# Shaping a minibinder for a DUF4142 protein

The target is a DUF4142 domain-containing protein from Flavobacteriales. Its binding site spans several helices and neighbouring loops, with nonpolar side chains set among many charged ones.

Target sequence: MKLMLSLLAAFVMFFQSSDLEALRDSYAVANQSKENAKNFIEIADKKTSSDPVISGYKAAAKVLEAKVSTEGKRKSLVKTGATSLESLIKSNPNNTELRLIRLSVQENVPKIVGYHKNLKEDKEFVLSNYSKQNAALKSYIKKFAAQSKTMTAAEKATLK

Starting minibinder, 63 residues: MSEKLTLEEIEEMLKELEEAEKELVKAMKPLGPAGEEVVKDFRDETGGTYIELVLAIMEKEAQ

Predicted starting complex, target first:
């Protein structure tokens, strides 16, 4: 009865935390090799959730999938993923992990045309909101920062 | 690569990349698996650039 509903709620929350851990871990290394990218895309494709953060990782996966798709699909994958991520951020403007996802998407493309609109904004948002996050997300932000090309050494050092 | 390219210049860069891929696919198709590997390598090497160009176009169109 009420205890059963509480146990069910705790069980659901545990599975959502496990989903986020898998997405974070696979995304952290996704740009290091084709095999890692494929693994992240596969994990993200299997998730079905209304959680905006899980949707954010699925959007990032669509953008990354453009690397391995045929010419007919590549443009639509990038547009769909990027549009979804922008919509998620607009609807959840104070969600730090969505800003981290956008920061990652933008810092991990080449700078041939020098267009990286949100790098500074999202970096500053993540840094200024770091201390408010739970332990799991703090740990992930530190992992991201170790590889970040946008954060300075001084900024990285502020993440305890 | 200067700090500011026009929307038309970025669109032309993307069009040229797409045309290069199409021509490569056509040229490599008769080679079977060896040709498929060449196309895969091209996509792997150019994929990040493709993503950057599309994102840049989207941002310019939103302005």
């Amino acid at each position: 009865m009420k205890l059963m509903l509480s146990l069910l709620a705790a069980f659901v929350m545990f599975f959502q935390s496990s989903d986020l851990e898998a997405l974070r871990d696979s995304y952290a290394v996704a740009n290091q090799s084709k095999e890692n990218a494929k693994n992240f895309i596969e994990i993200a494709d299997k998730k079905t959730s209304s959680d905006p953060v899980i949707s954010g990782y699925k959007a990032a996966a669509k953008v990354l999938e453009a690397k391995v798709s045929t010419e007919g699909k590549r443009k639509s994958l990038v547009k769909t993923g990027a549009t979804s991520l922008e919509s998620l951020i607009k609807s959840n403007p104070n969600n730090t992990e969505l800003r981290l996802i956008r920061l990652s998407v933008q810092e991990n493309v080449p700078k041939i045309v020098g267009y990286h609109k949100n790098l500074k904004e999202d970096k500053e948002f993540v840094l200024s909101n770091y201390s408010k996050q739970n332990a799991a997300l703090k740990s992930y932000i530190k992992k991201f920062a170790a590889q970040s090309k946008t954060m300075t050494a001084a900024e990285k050092a502020t993440l305890k | 690569m200067s700090e500011k390219l026009t929307l038309e210049e970025i669109e032309e860069m993307l069009k040229e990349l797409e045309e290069a891929e199409k021509e490569l696919v056509k040229a490599m198709k008769p080679l079977g698996p060896a040709g498929e590997e060449v196309v895969k390598d091209f996509r792997d090497e150019t994929g990040g650039t493709y993503i950057e160009l599309v994102l840049a176009i989207m941002e310019k169109e939103a302005q």

All structures and outcomes here are computed predictions, untested by experiment. Each candidate is made from the best design so far, the current lead, and compared with it.

## The nonpolar patch and the loop beside it

What happens when I51E puts a charge on the binder's second helix? The candidate is predicted to bind far more weakly than the start. I51 nestles among target residues V63, A66, K67, V78 and V109, whereas the glutamate variant cannot be placed reliably. Burying a carboxylate among these mostly nonpolar neighbours probably costs too much.

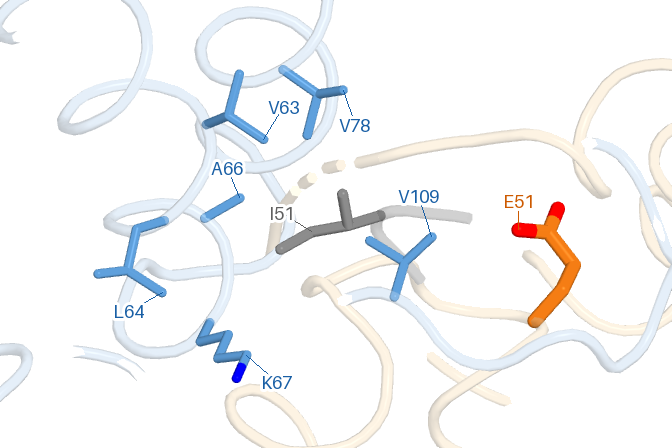
I51E laid onto the earlier design's pose, with the old side chain gray, the new one orange, and target residues including V63, V78 and V109 blue. In every panel, a dashed line is a polar contact in that particular model; a bond that most other predictions lack is treated as absent in the text.

How about L5Y, in the loop near the binder's N-terminus? This mutation is predicted to be very helpful, and the candidate becomes the current lead. Both leucine and tyrosine rest against target V113, and the ring may cover it better. Binder K22 also loses its salt bridge to target E71, so the contacts do not readily explain so large a gain.

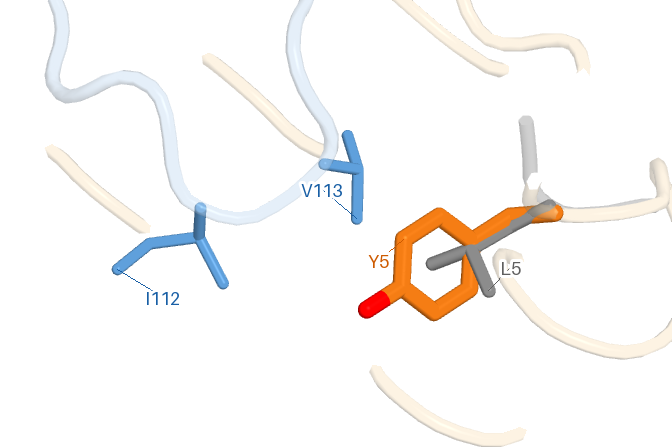
L5Y beside target residues I112 and V113.

What does L55V do on the second helix? It is predicted to be very harmful. L55 touches both V78 on a target helix and Y115 on a target loop, but with valine no convincing complex emerges. Valine is shorter and less comfortable in a helix, so being nonpolar may not suffice without leucine's shape.

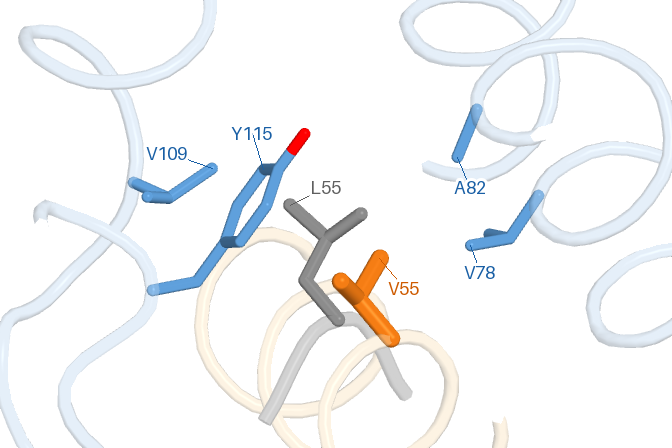
L55V with target residues V78, A82, V109 and Y115.

And L55R, with a longer side chain? This candidate is also predicted to bind far more weakly. Leucine's contacts with target V78 and Y115 give way to an uncertain placement. Arginine has reach, but its charged tip presumably suits this nonpolar spot poorly.

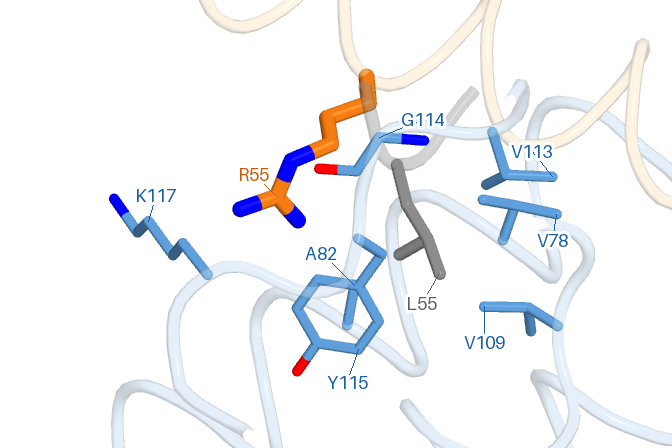
L55R near target residues V78, Y115 and K117.

How does E52L, also on the second helix, fare? Much weaker binding is predicted. E52 lies along the target loop from V109 to V113 and hydrogen bonds to the backbone of I112, V113 and G114. A carboxylate can gather several backbone NH groups around itself. Leucine cannot, which may explain why this variant has no dependable binding mode.

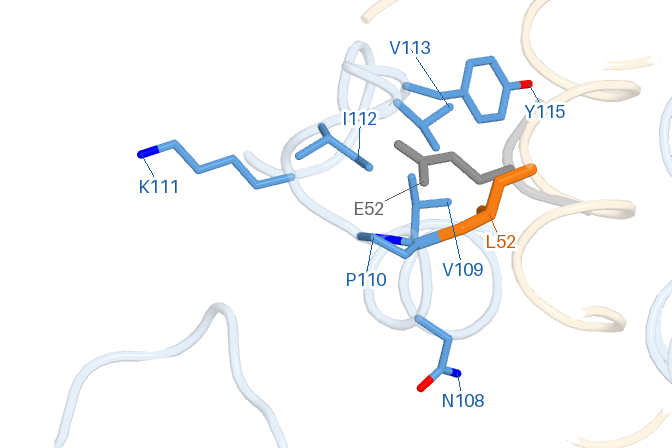
E52L alongside target residues N108 to V113 and Y115.

What if L55F brings an aromatic ring to position 55? The mutation is predicted to be very harmful. The binder's placement becomes doubtful, suggesting that a broad, rigid ring fits badly where leucine meets target V78 and Y115.

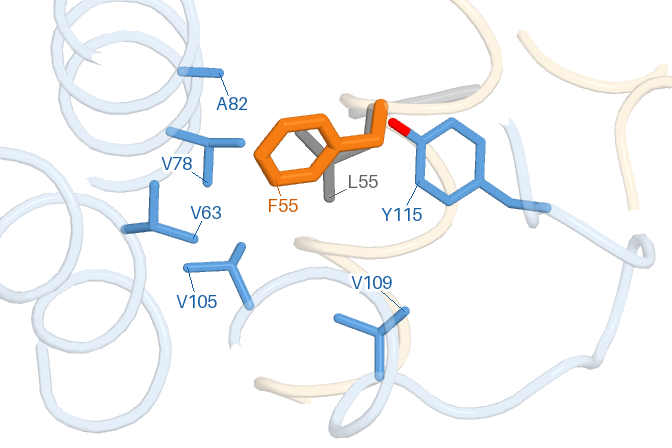
L55F laid onto the earlier design's pose, near target residues V78, V109 and Y115.

## Along the binder's second helix

What follows from E59K, a charge reversal near the binder's C-terminus? The candidate is predicted to bind far more weakly. In the current lead, E59 lies against target Y115 and K117, while the lysine variant finds no clear docking position. Repulsion from target K117 is a plausible contributor.

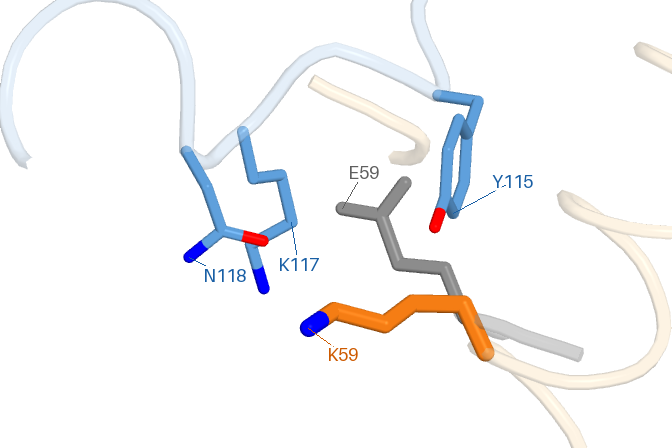
E59K with target residues Y115, K117 and N118.

Where does V54E leave the design? It is predicted to bind much more weakly. V54 sits against target K75, V78 and K79, and the glutamate variant gives no trustworthy complex. Lysines might seem to invite an acid, but valine probably uses their hydrocarbon stems, which join V78 in a nonpolar surface.

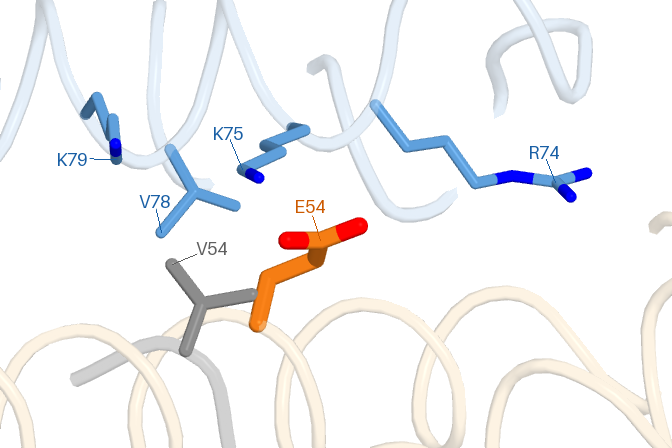
V54E facing target residues R74, K75, V78 and K79.

What about R43E, earlier in the same helix? This reversal is predicted to be very harmful. R43 contacts target T70 and R74, with a backbone hydrogen bond to the latter, and replacing it leaves the binding mode unresolved. Charge alone would favor glutamate near R74, so arginine's length and packing may matter more.

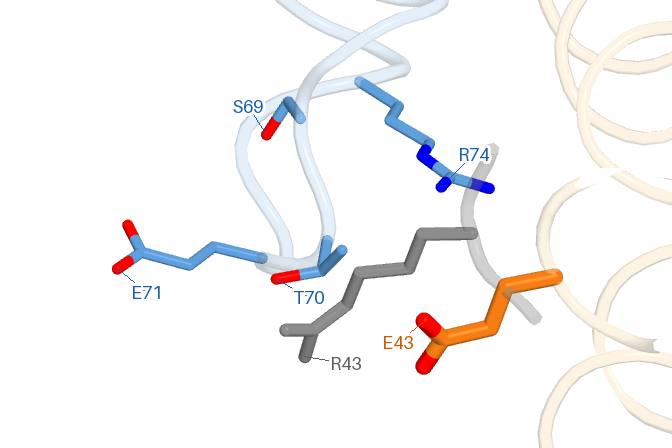
R43E near target residues S69, T70, E71 and R74.

## The target loop's backbone

How does the flexible side chain introduced by E52M compare? The prediction is far weaker binding. Methionine still touches target V109, P110, I112 and V113, but glutamate's hydrogen bonds to the backbone disappear, and binder L53 loses contact with target V113. Filling the space is apparently no substitute for those bonds.

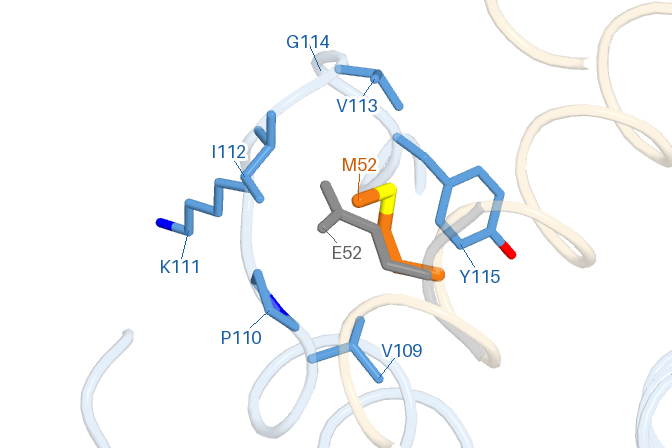
E52M against the target loop from V109 to Y115.

And E52D, which keeps the charge? It too is predicted to be very harmful, and the binder can no longer be positioned with confidence. Aspartate is one methylene shorter and may fall short of the backbone of target I112, V113 and G114. Together, these variants suggest a need for both the carboxylate and its reach.

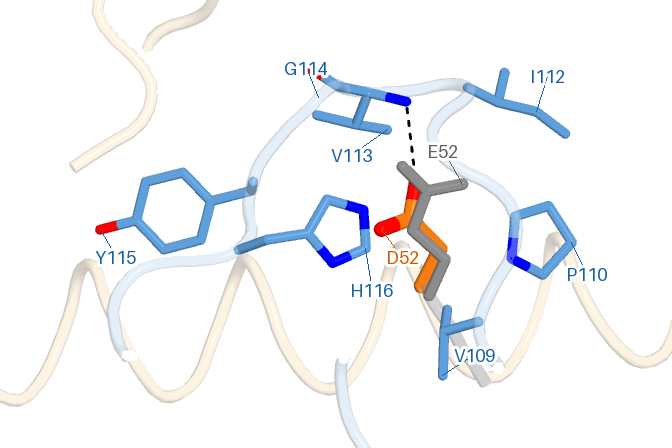
E52D with target residues including I112, V113 and G114.

## Across the target's helices

What does the same shortening do on the binder's first helix, in E18D? The candidate is predicted to bind more weakly. E18 forms a salt bridge with target K75, whereas aspartate keeps no consistent contact, probably for lack of length. A salt bridge appears between binder E59 and target K117 but evidently does not compensate.

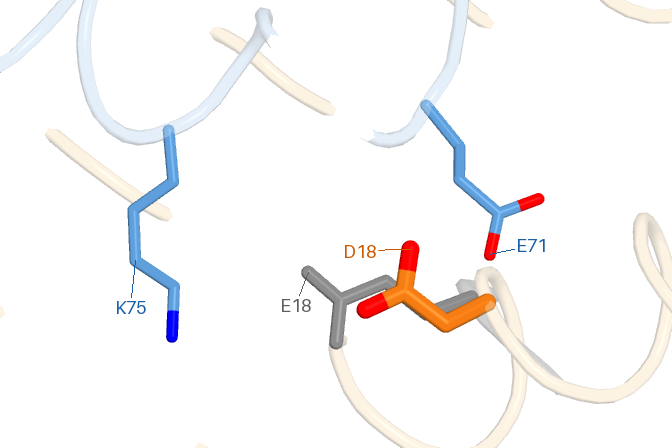
E18D near target residues E71 and K75.

What comes of L55W, which introduces the largest side chain? Far weaker binding is predicted. Tryptophan trades leucine's target partners, V78 and Y115, for V63, A82 and V105, and hydrogen bonds to target E86. Meanwhile, binder I51 loses target A66, binder E52 loses target P110, and binder E59 approaches the like charge of E86. The bulky ring seems to gain its contacts at its neighbours' expense.

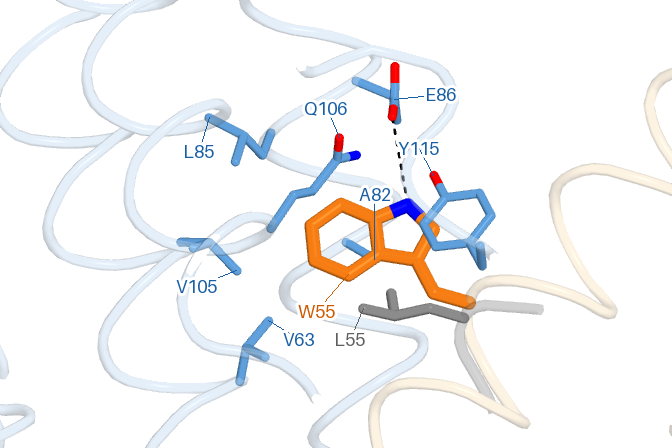
L55W among target residues including V63, A82, E86 and V105.

## The rim of the site

How does E59Y change matters? It is predicted to be harmful, though less so than lysine. Tyrosine preserves the contacts with target Y115 and K117, reaches target E86, and hydrogen bonds to E86 and Y115. However, binder R43 loses target T70. Both replacements at position 59 remove a negative charge near K117, which may count even without a steady salt bridge.

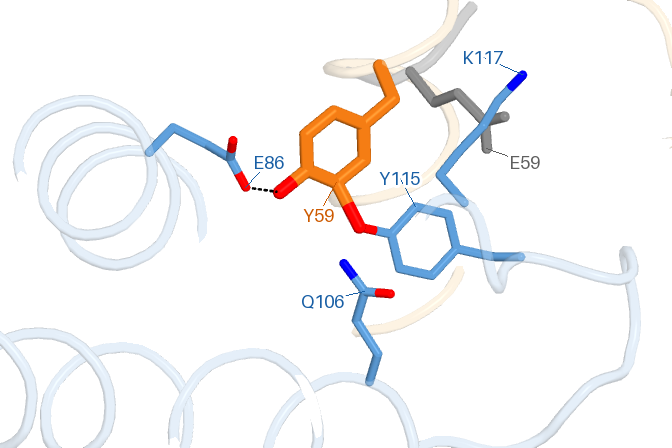
E59Y with target residues E86, Q106, Y115 and K117.

What is the effect of I10L, which moves a side-chain branch on the first helix? The candidate is predicted to bind more tightly and becomes the current lead, retaining L5Y. Isoleucine only grazes target V113, while leucine settles against it. That closer fit seems to outweigh a lost contact between binder A56 and target Y115.

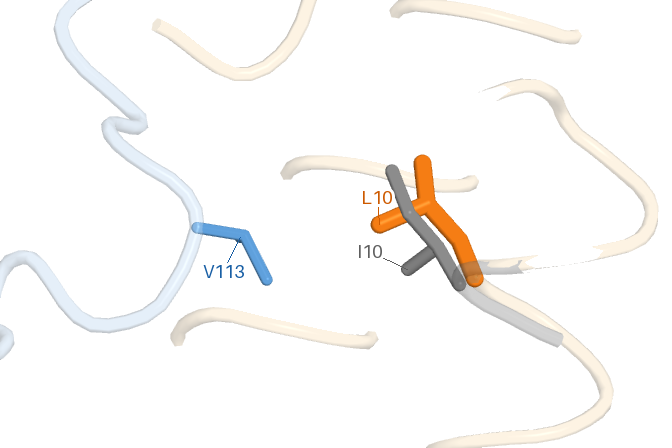
I10L beside target residue V113.

What happens when D44F exchanges an acid for a ring on the second helix? The mutation is predicted to be helpful and joins the current lead. Aspartate's salt bridge to target K34 goes, but phenylalanine spreads across target N31, Q32, S33, K34 and K67, and its backbone hydrogen bonds to that of K67.

Binder E37 now pairs with target K34, binder K40 no longer crowds that lysine with a like charge, and binder E21 hydrogen bonds to the backbone of target E71. Binder I51 loses target A66. Broader packing and rearranged charges may both contribute to the gain.

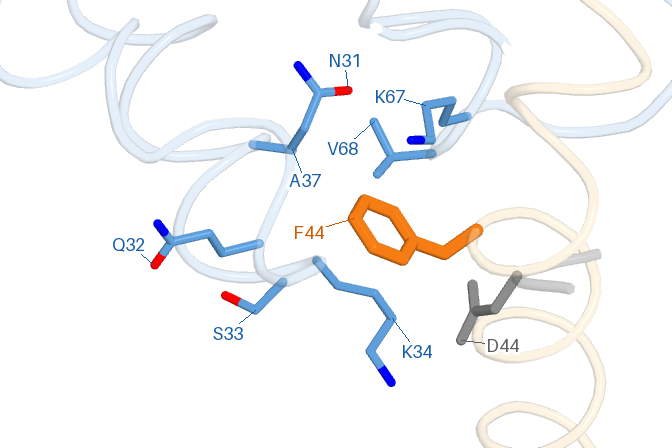
D44F with target residues N31 to K34, A37, K67 and V68.

## The interface as a whole

The best design carries L5Y, I10L and D44F. It has a confidently modelled interface and is predicted to bind far more tightly than the start.

Final sequence: MSEKYTLEELEEMLKELEEAEKELVKAMKPLGPAGEEVVKDFRFETGGTYIELVLAIMEKEAQ

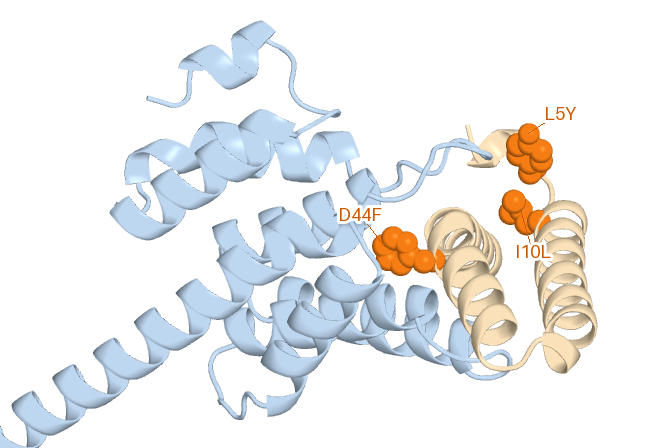
The final complex, with the target pale blue, the binder pale orange, and the side chains changed by L5Y, I10L and D44F as orange spheres.

So what does this target want from a binder? The predictions favor a closely fitted nonpolar face on the binder's second helix, with I51, V54 and L55 around target V78. Beside it, they favor glutamate at binder position 52, long enough to hydrogen bond to the target loop's backbone.

Around that core, they favor binder Y5 and L10 against target V113, and phenylalanine at position 44 against target K34 and K67. They also favor keeping binder R43 near target T70 and R74, and binder E59 near target K117. Glutamate is preferred to aspartate at binder position 18, although its salt bridge is absent from the final model.

The predictions argue against acids at binder positions 51 and 54, against smaller, aromatic or charged replacements for L55, and against reversing the charge at 43 or 59. They likewise disfavor shortening E52 or making it nonpolar.